Designing a minibinder against RecX

The target is the regulatory protein RecX from a Thermoleophilaceae bacterium, possibly just one domain of it. The site is mostly helical, includes a few loop residues, and is rich in arginine and lysine.

Target sequence: MPSPDANQRALELAYRTLSTRDRTVAEVRALLERKGVGLEAIDHAVVELTAARFLDDERFARLFTEDKRGIERWGSQRIERDLHRRGVPDHLIEAALAVTDRDDELATAMGLLSAKLPSCGSDRDRDRAWRLLVRKGYEPELAYEAVREHGRRAQPT

Starting binder, 90 residues: MSYYAQEIKEILSSKFDSVDSVFDHLEAVKELVDDYKEMSEKDKKNFEENREEIENVLSKGIEVLEEDGYEKDAEELKKLLEKVKEKLKS

Predicted structure:
Amino acid sequence: MPSPDANQRALELAYRTLSTRDRTVAEVRALLERKGVGLEAIDHAVVELTAARFLDDERFARLFTEDKRGIERWGSQRIERDLHRRGVPDHLIEAALAVTDRDDELATAMGLLSAKLPSCGSDRDRDRAWRLLVRKGYEPELAYEAVREHGRRAQPT
Amino acid sequence: MSYYAQEIKEILSSKFDSVDSVFDHLEAVKELVDDYKEMSEKDKKNFEENREEIENVLSKGIEVLEEDGYEKDAEELKKLLEKVKEKLKS
């Protein structure tokens, strides 16, 4: 059983790091391990912070997805990759990504093209647009569809 | 402003002072390295004029990733920094 001093130190370190930004459970565990906190004190801190709602991987995944999709206009593949990197459990990632359907994701991709690459008439422009969308995490077939539709809107008939 | 010039500006503005800022721009750094030979001479000149600041930003990002325990990602970023330092012309 960890000592009360070890438990309190773990909580103080965790509160300090959480005051700077939202973090996942995995990020807090890794930070506490790097600070030399024992595993039992880390477990205690995670349980307490979760009960107090300072750690919440479901909330993290949901808000992260909303922010990256709405502000950065990231595709689902990149959002998924980054949530995995931060240690969010797969089922929470799947739940967060399930909120947006394909038509909404297509519209977001086209909005990104309009903002970053408004001209899309040449094969070179279309290749650049497609590569941008794939880098931003859009599935390649959806990215192709977005580039094609963006070009049609730039040259309405 | 060209596509590559926009990406360089965004990387430099991020300063890589947080894990989020590093992950937000890591793919853009990779693209600059991979695409250098395809850049126009104007874009290559702009990259070269900013090379030292790009290197400094990447070095800061490595430090930030290591402090937060992202060792594998820090190693990936170190490799990108070495490619930036070695000049990308073949």

All structures and effects on binding here are computational judgments of a predicted interface, not measurements. Each round alters the parent sequence, the best design so far, and only improvements are carried forward.

Binder Glu10, in helix 1, forms a salt bridge with target Lys116, so what does Glu10→Met do? The calculation sees little difference, and Glu10 stays. Methionine finds no lasting partner, and binder Tyr3 loses target Arg128, but a new salt bridge from binder Glu38 to target Arg131 may compensate.

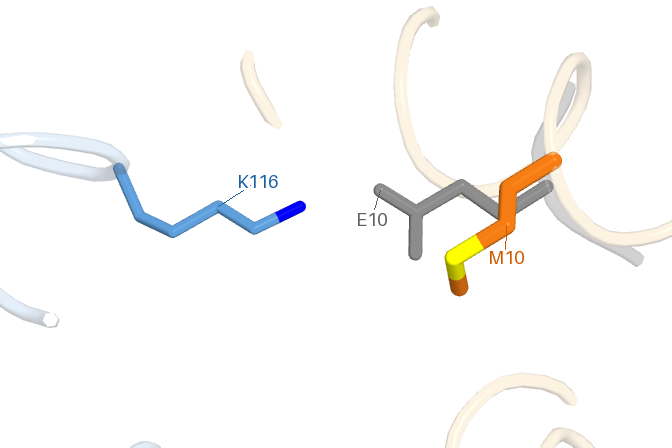
Glu10→Met beside target Lys116, with the old side chain gray, the new one orange and the target blue. Here and below, any dashes link polar atoms that lie close in one sampled model; the discussion ignores those that don't recur across predictions.

In helix 2, binder Asp24 pairs with target Lys68, lies against Trp74 and near Glu72, and makes a backbone hydrogen bond with Arg78. How does Asp24→Asn fare? It is favored by the calculation and enters the parent sequence. Asparagine hydrogen-bonds to target Lys68 and Glu72 while keeping the other contacts. The neutral amide probably relieves repulsion from Glu72 with little change in shape.

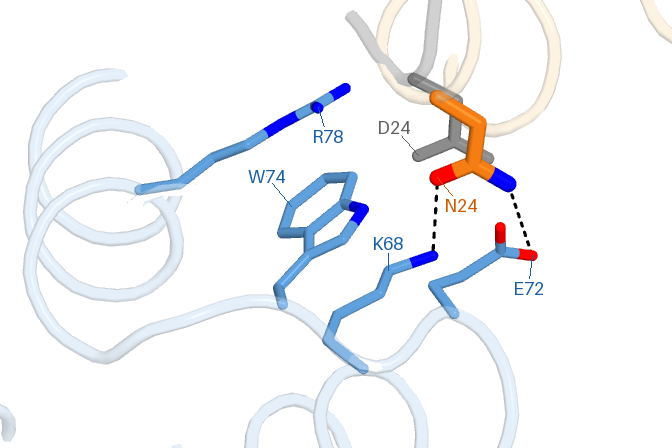
Asp24→Asn among target Lys68, Glu72, Trp74 and Arg78.

Binder Val19 grazes target Arg21 and Arg86, binder Glu38 grazes target Arg124, and binder Glu71 pairs with target Arg34. What follows from Val19→Gly + Glu38→Asp + Glu71→Lys? The set is strongly disfavored, and the binder can no longer be placed reliably. Glycine may loosen helix 2 and lysine may repel Arg34, but their effects cannot be separated.

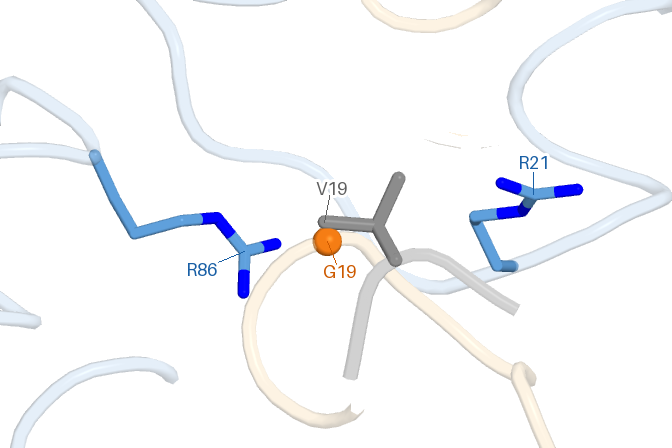
Val19→Gly with target Arg21 and Arg86.

What about Asp20→Pro, at a helix 2 residue that forms a salt bridge with target Arg86? This replacement is expected to hurt. Proline rests against target Arg21 instead, which apparently does not repay the lost charge pair.

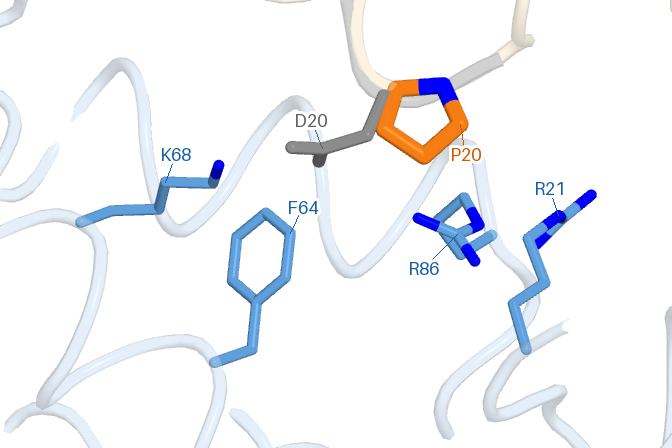
Asp20→Pro with target Arg21, Phe64, Lys68 and Arg86.

Farther along helix 2, Ala28 only brushes target Arg135. Does Ala28→Asp matter? The calculation favors it, and Asp28 joins the parent sequence. The new carboxylate forms a salt bridge with target Lys136, which seems to outweigh losses elsewhere, including the bridge from binder Glu7 to target Arg135.

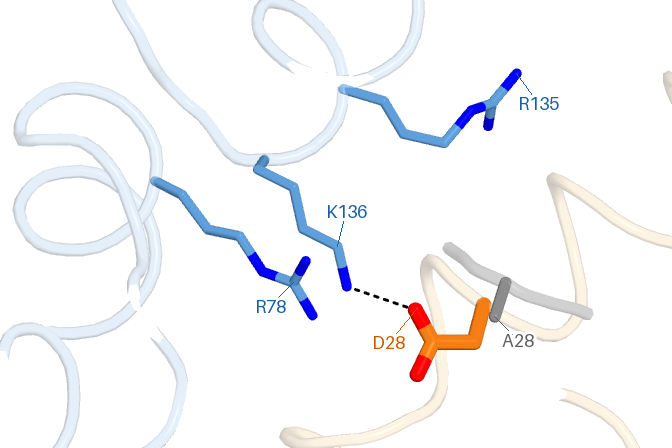
Ala28→Asp near target Arg78, Arg135 and Lys136.

Binder Phe23 lies against target Arg85 and Arg86, binder Asn24 meets target Lys68, Glu72 and Arg78, and binder Glu31 leans on target Arg135. How does Phe23→Tyr + Asn24→Trp + Glu31→Tyr turn out? It is expected to hurt badly. The rings keep much the same neighbors, and Trp24 adds target Trp74 but loses the hydrogen bond to Lys68. The combined bulk may fit poorly, though no single replacement can be blamed.

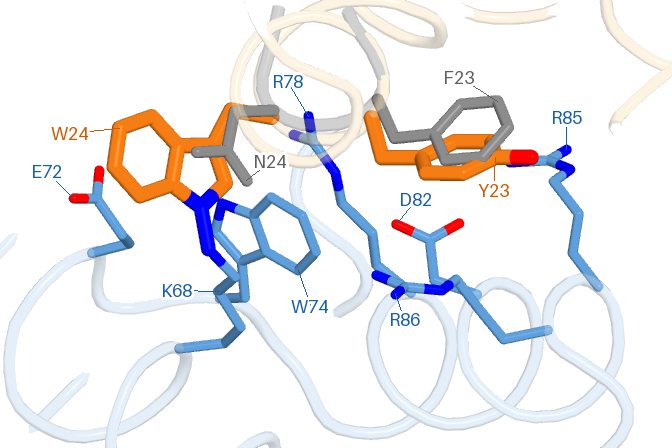
Asn24→Trp + Phe23→Tyr amid target Lys68, Glu72, Trp74, Arg78, Arg85 and Arg86.

With binder Val19 only lightly touching target Arg21 and Arg86, what does Val19→Gln bring? The calculation disfavors it. Glutamine hydrogen-bonds to target Glu27, but binder Phe23 loses contact with target Arg86, so the longer side chain may disturb nearby packing.

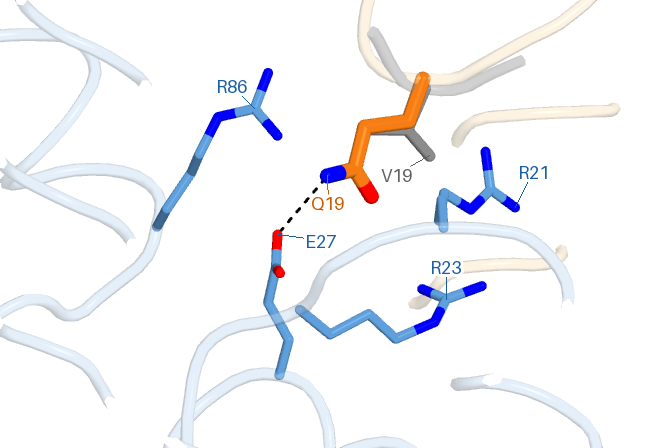
Val19→Gln with target Arg21, Arg23, Glu27 and Arg86.

Binder Glu31 lies along target Arg135. What happens when Glu31→Gln removes its charge? Predicted binding is about the same, so the parent sequence stands. Glutamine keeps the packing and hydrogen-bonds to the arginine, suggesting that the charge is dispensable here.

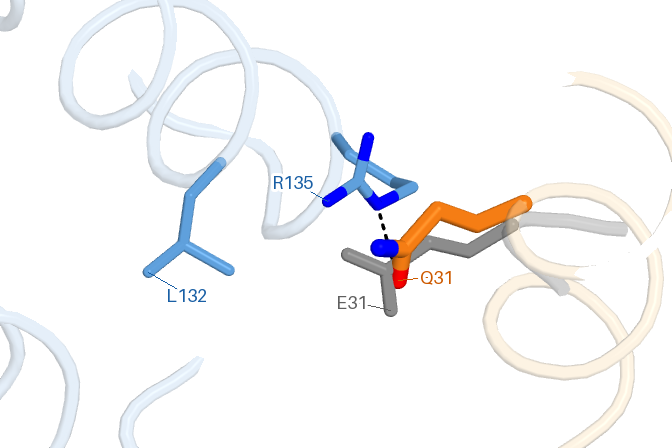
Glu31→Gln beside target Leu132 and Arg135.

In helix 1, Tyr3 sits against target Lys116 and Leu132, while Glu7 and Glu10 pair with that same lysine. Where does Tyr3→Lys + Glu7→Gly + Glu10→Asp lead? It is heavily disfavored by the calculation, which finds no dependable binding arrangement. Losing the ring, weakening the acidic patch and putting a positive charge near Lys116 could all contribute.

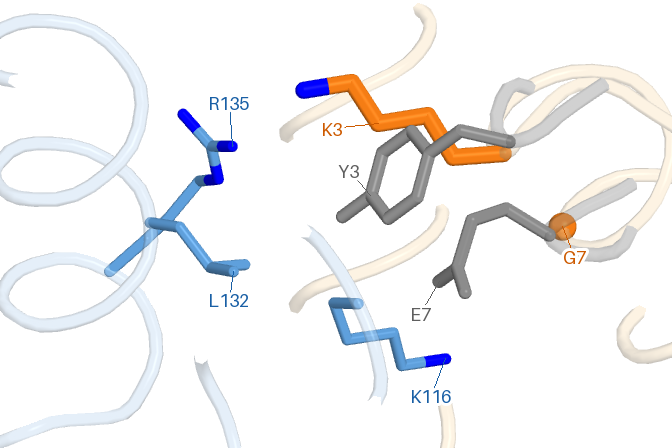
Tyr3→Lys + Glu7→Gly with target Lys116, Leu132 and Arg135.

In the current parent sequence, Glu71 of helix 4 has no stable target partner. Does Glu71→Asp change anything? The calculation is indifferent, and Glu71 remains. Aspartate forms a salt bridge with target Arg34, so a new contact need not mean a better design.

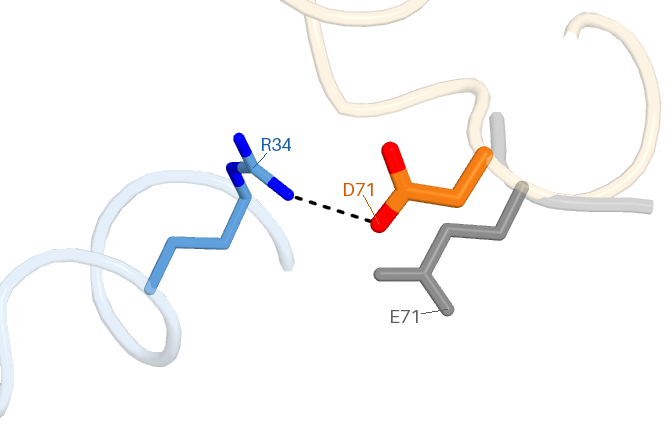
Glu71→Asp near target Arg34.

What comes of Asp28→Val, where the binder's aspartate pairs with target Lys136? Valine is expected to hurt. It makes no persistent target contact, and although binder Val19 now settles against target Arg21, the missing salt bridge probably matters more.

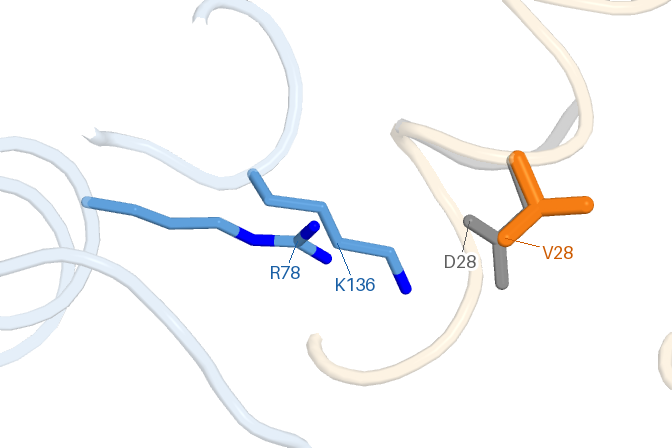
Asp28→Val with target Arg78 and Lys136.

And how does Asp28→Pro do, starting from the same pairing with target Lys136? The calculation disfavors it strongly. Proline merely skims target Arg78. Besides giving up the bridge, it lacks the backbone amide hydrogen that a helix uses, and so may distort helix 2.

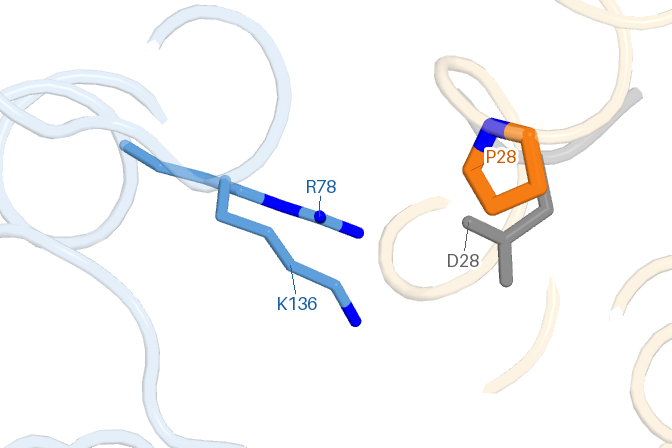
Asp28→Pro with target Arg78 and Lys136.

Binder His25 has no regular partner, and Leu26 just reaches target Arg85. In helix 3, Asp68 pairs with target Arg21 and Arg23 while lying near target Glu27. What is the verdict on His25→Lys + Leu26→Met + Asp68→Glu? Together they are expected to help, and all three enter the parent sequence. Glu68 keeps the bridges, adds a backbone hydrogen bond with target Arg34 and no longer crowds the target's acid, while binder Asp35 pairs with target Arg131. Met26 has no steady partner, and Lys25 sits near the like charges of target Lys116 and Lys136. Glutamate's longer reach is a plausible explanation, but it is not tested alone.

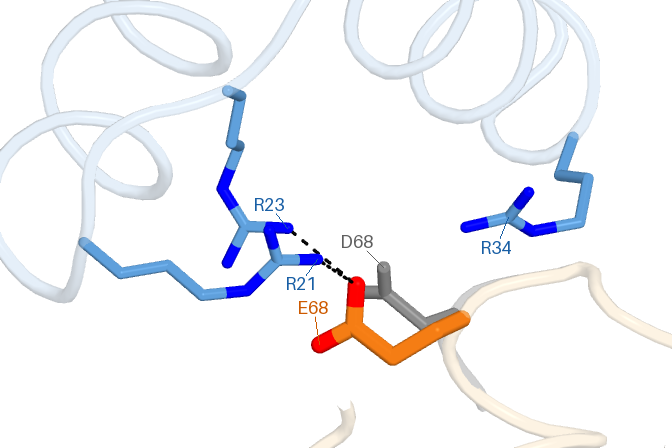
Asp68→Glu with target Arg21, Arg23 and Arg34.

Binder Phe23 contacts target Arg78, Arg85 and Arg86, binder Glu27 pairs with target Arg78 and Arg81, and binder Glu68 holds target Arg21, Arg23 and Arg34. What does Phe23→Met + Glu27→Lys + Glu68→Leu do? It is sharply disfavored, leaving no trustworthy model of the complex. Stripping acids and a ring from a face that meets so many arginines is the likely collective cause.

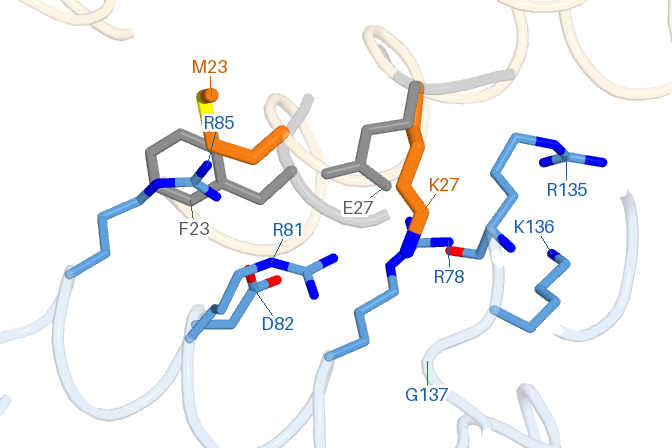
Phe23→Met + Glu27→Lys laid onto the earlier design's pose, near target Arg78, Arg81, Asp82 and Arg85.

Asn46, Glu52 and Lys60 in helix 3 make no sustained contact with the target. How does Asn46→Tyr + Glu52→Lys + Lys60→Asn compare? It comes out roughly level in the calculation and is not kept. The new residues do not engage the target either, which probably explains the tie.

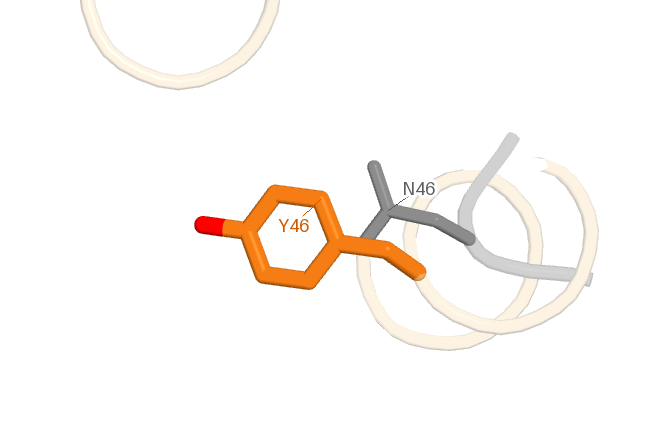
Asn46→Tyr, with no target residue close enough to draw.

Binder Val19 now rests against target Arg21. What does the extra carbon of Val19→Ile do? It is expected to hurt a great deal. Isoleucine lies against target Arg86 instead, binder Asn24 loses its hydrogen bonds with target Lys68 and Arg78, and binder Tyr3 loses its bond to target Arg135. A little added bulk seems to shift the binder across the site.

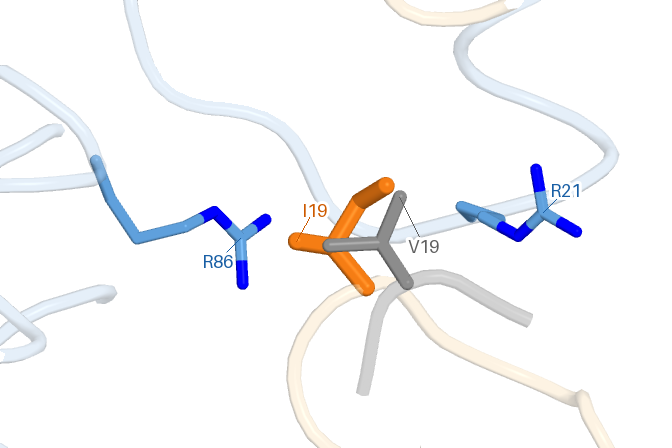
Val19→Ile with target Arg21 and Arg86.

What about Glu31→Trp, when the binder's glutamate both lies along target Arg135 and forms a salt bridge with it? The prediction hardly moves, and Glu31 stays. Tryptophan keeps contact with the arginine, and binder Asp28 gains a bridge to target Arg78. As with glutamine, packing appears to be enough here.

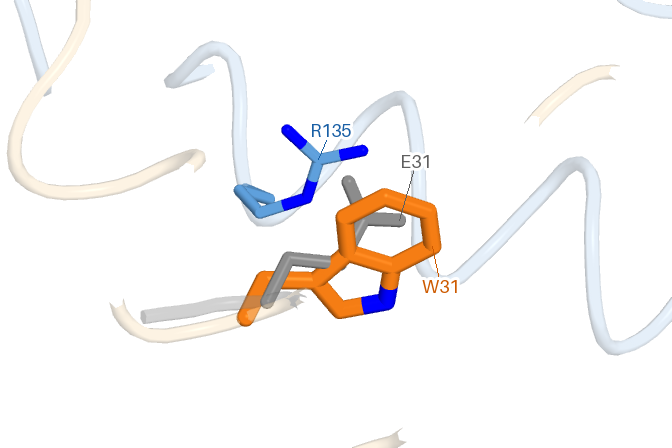
Glu31→Trp beside target Arg135.

The best design overall carries Asp24→Asn + His25→Lys + Leu26→Met + Ala28→Asp + Asp68→Glu. The calculation favors it strongly over the start and predicts its interface with confidence.

Final sequence: MSYYAQEIKEILSSKFDSVDSVFNKMEDVKELVDDYKEMSEKDKKNFEENREEIENVLSKGIEVLEEEGYEKDAEELKKLLEKVKEKLKS

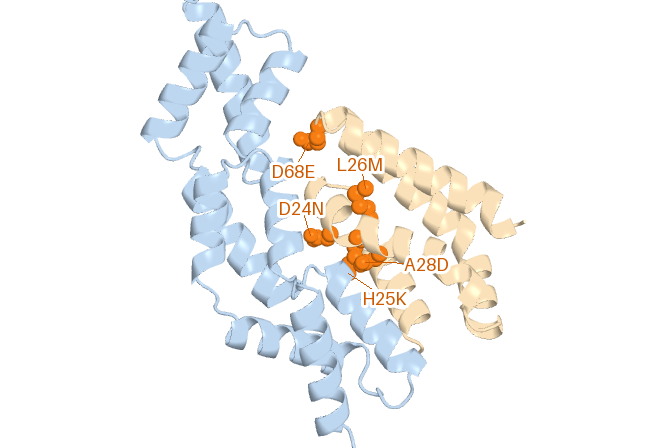
The final complex, with the target pale blue, the binder pale orange and side chains that differ from the start as orange spheres.

The predictions favor a binder that meets this positive surface with well-placed acids, chiefly on helix 2: Asp20 for target Arg86, Glu27 for target Arg78 and Arg81, and Asp28 for target Arg135 and Lys136. Binder Glu68 serves target Arg21 and Arg23, and binder Glu7 and the more dispensable Glu10 serve target Lys116. Position 24, beside target Glu72, does better with a small neutral amide. The rings of binder Tyr3, Phe23 and Tyr70 supply packing, though none is tested alone, and position 19 prefers compact valine.

Binder position 31 tolerates different side chains that lie along target Arg135, and positions 46, 52, 60 and 71 show some freedom. The predictions argue against larger residues at 19, proline at 20 or 28, loss of the acid at 28, several bulky replacements at once on helix 2, and combined removal of the acids and rings that face the target's arginines and lysines.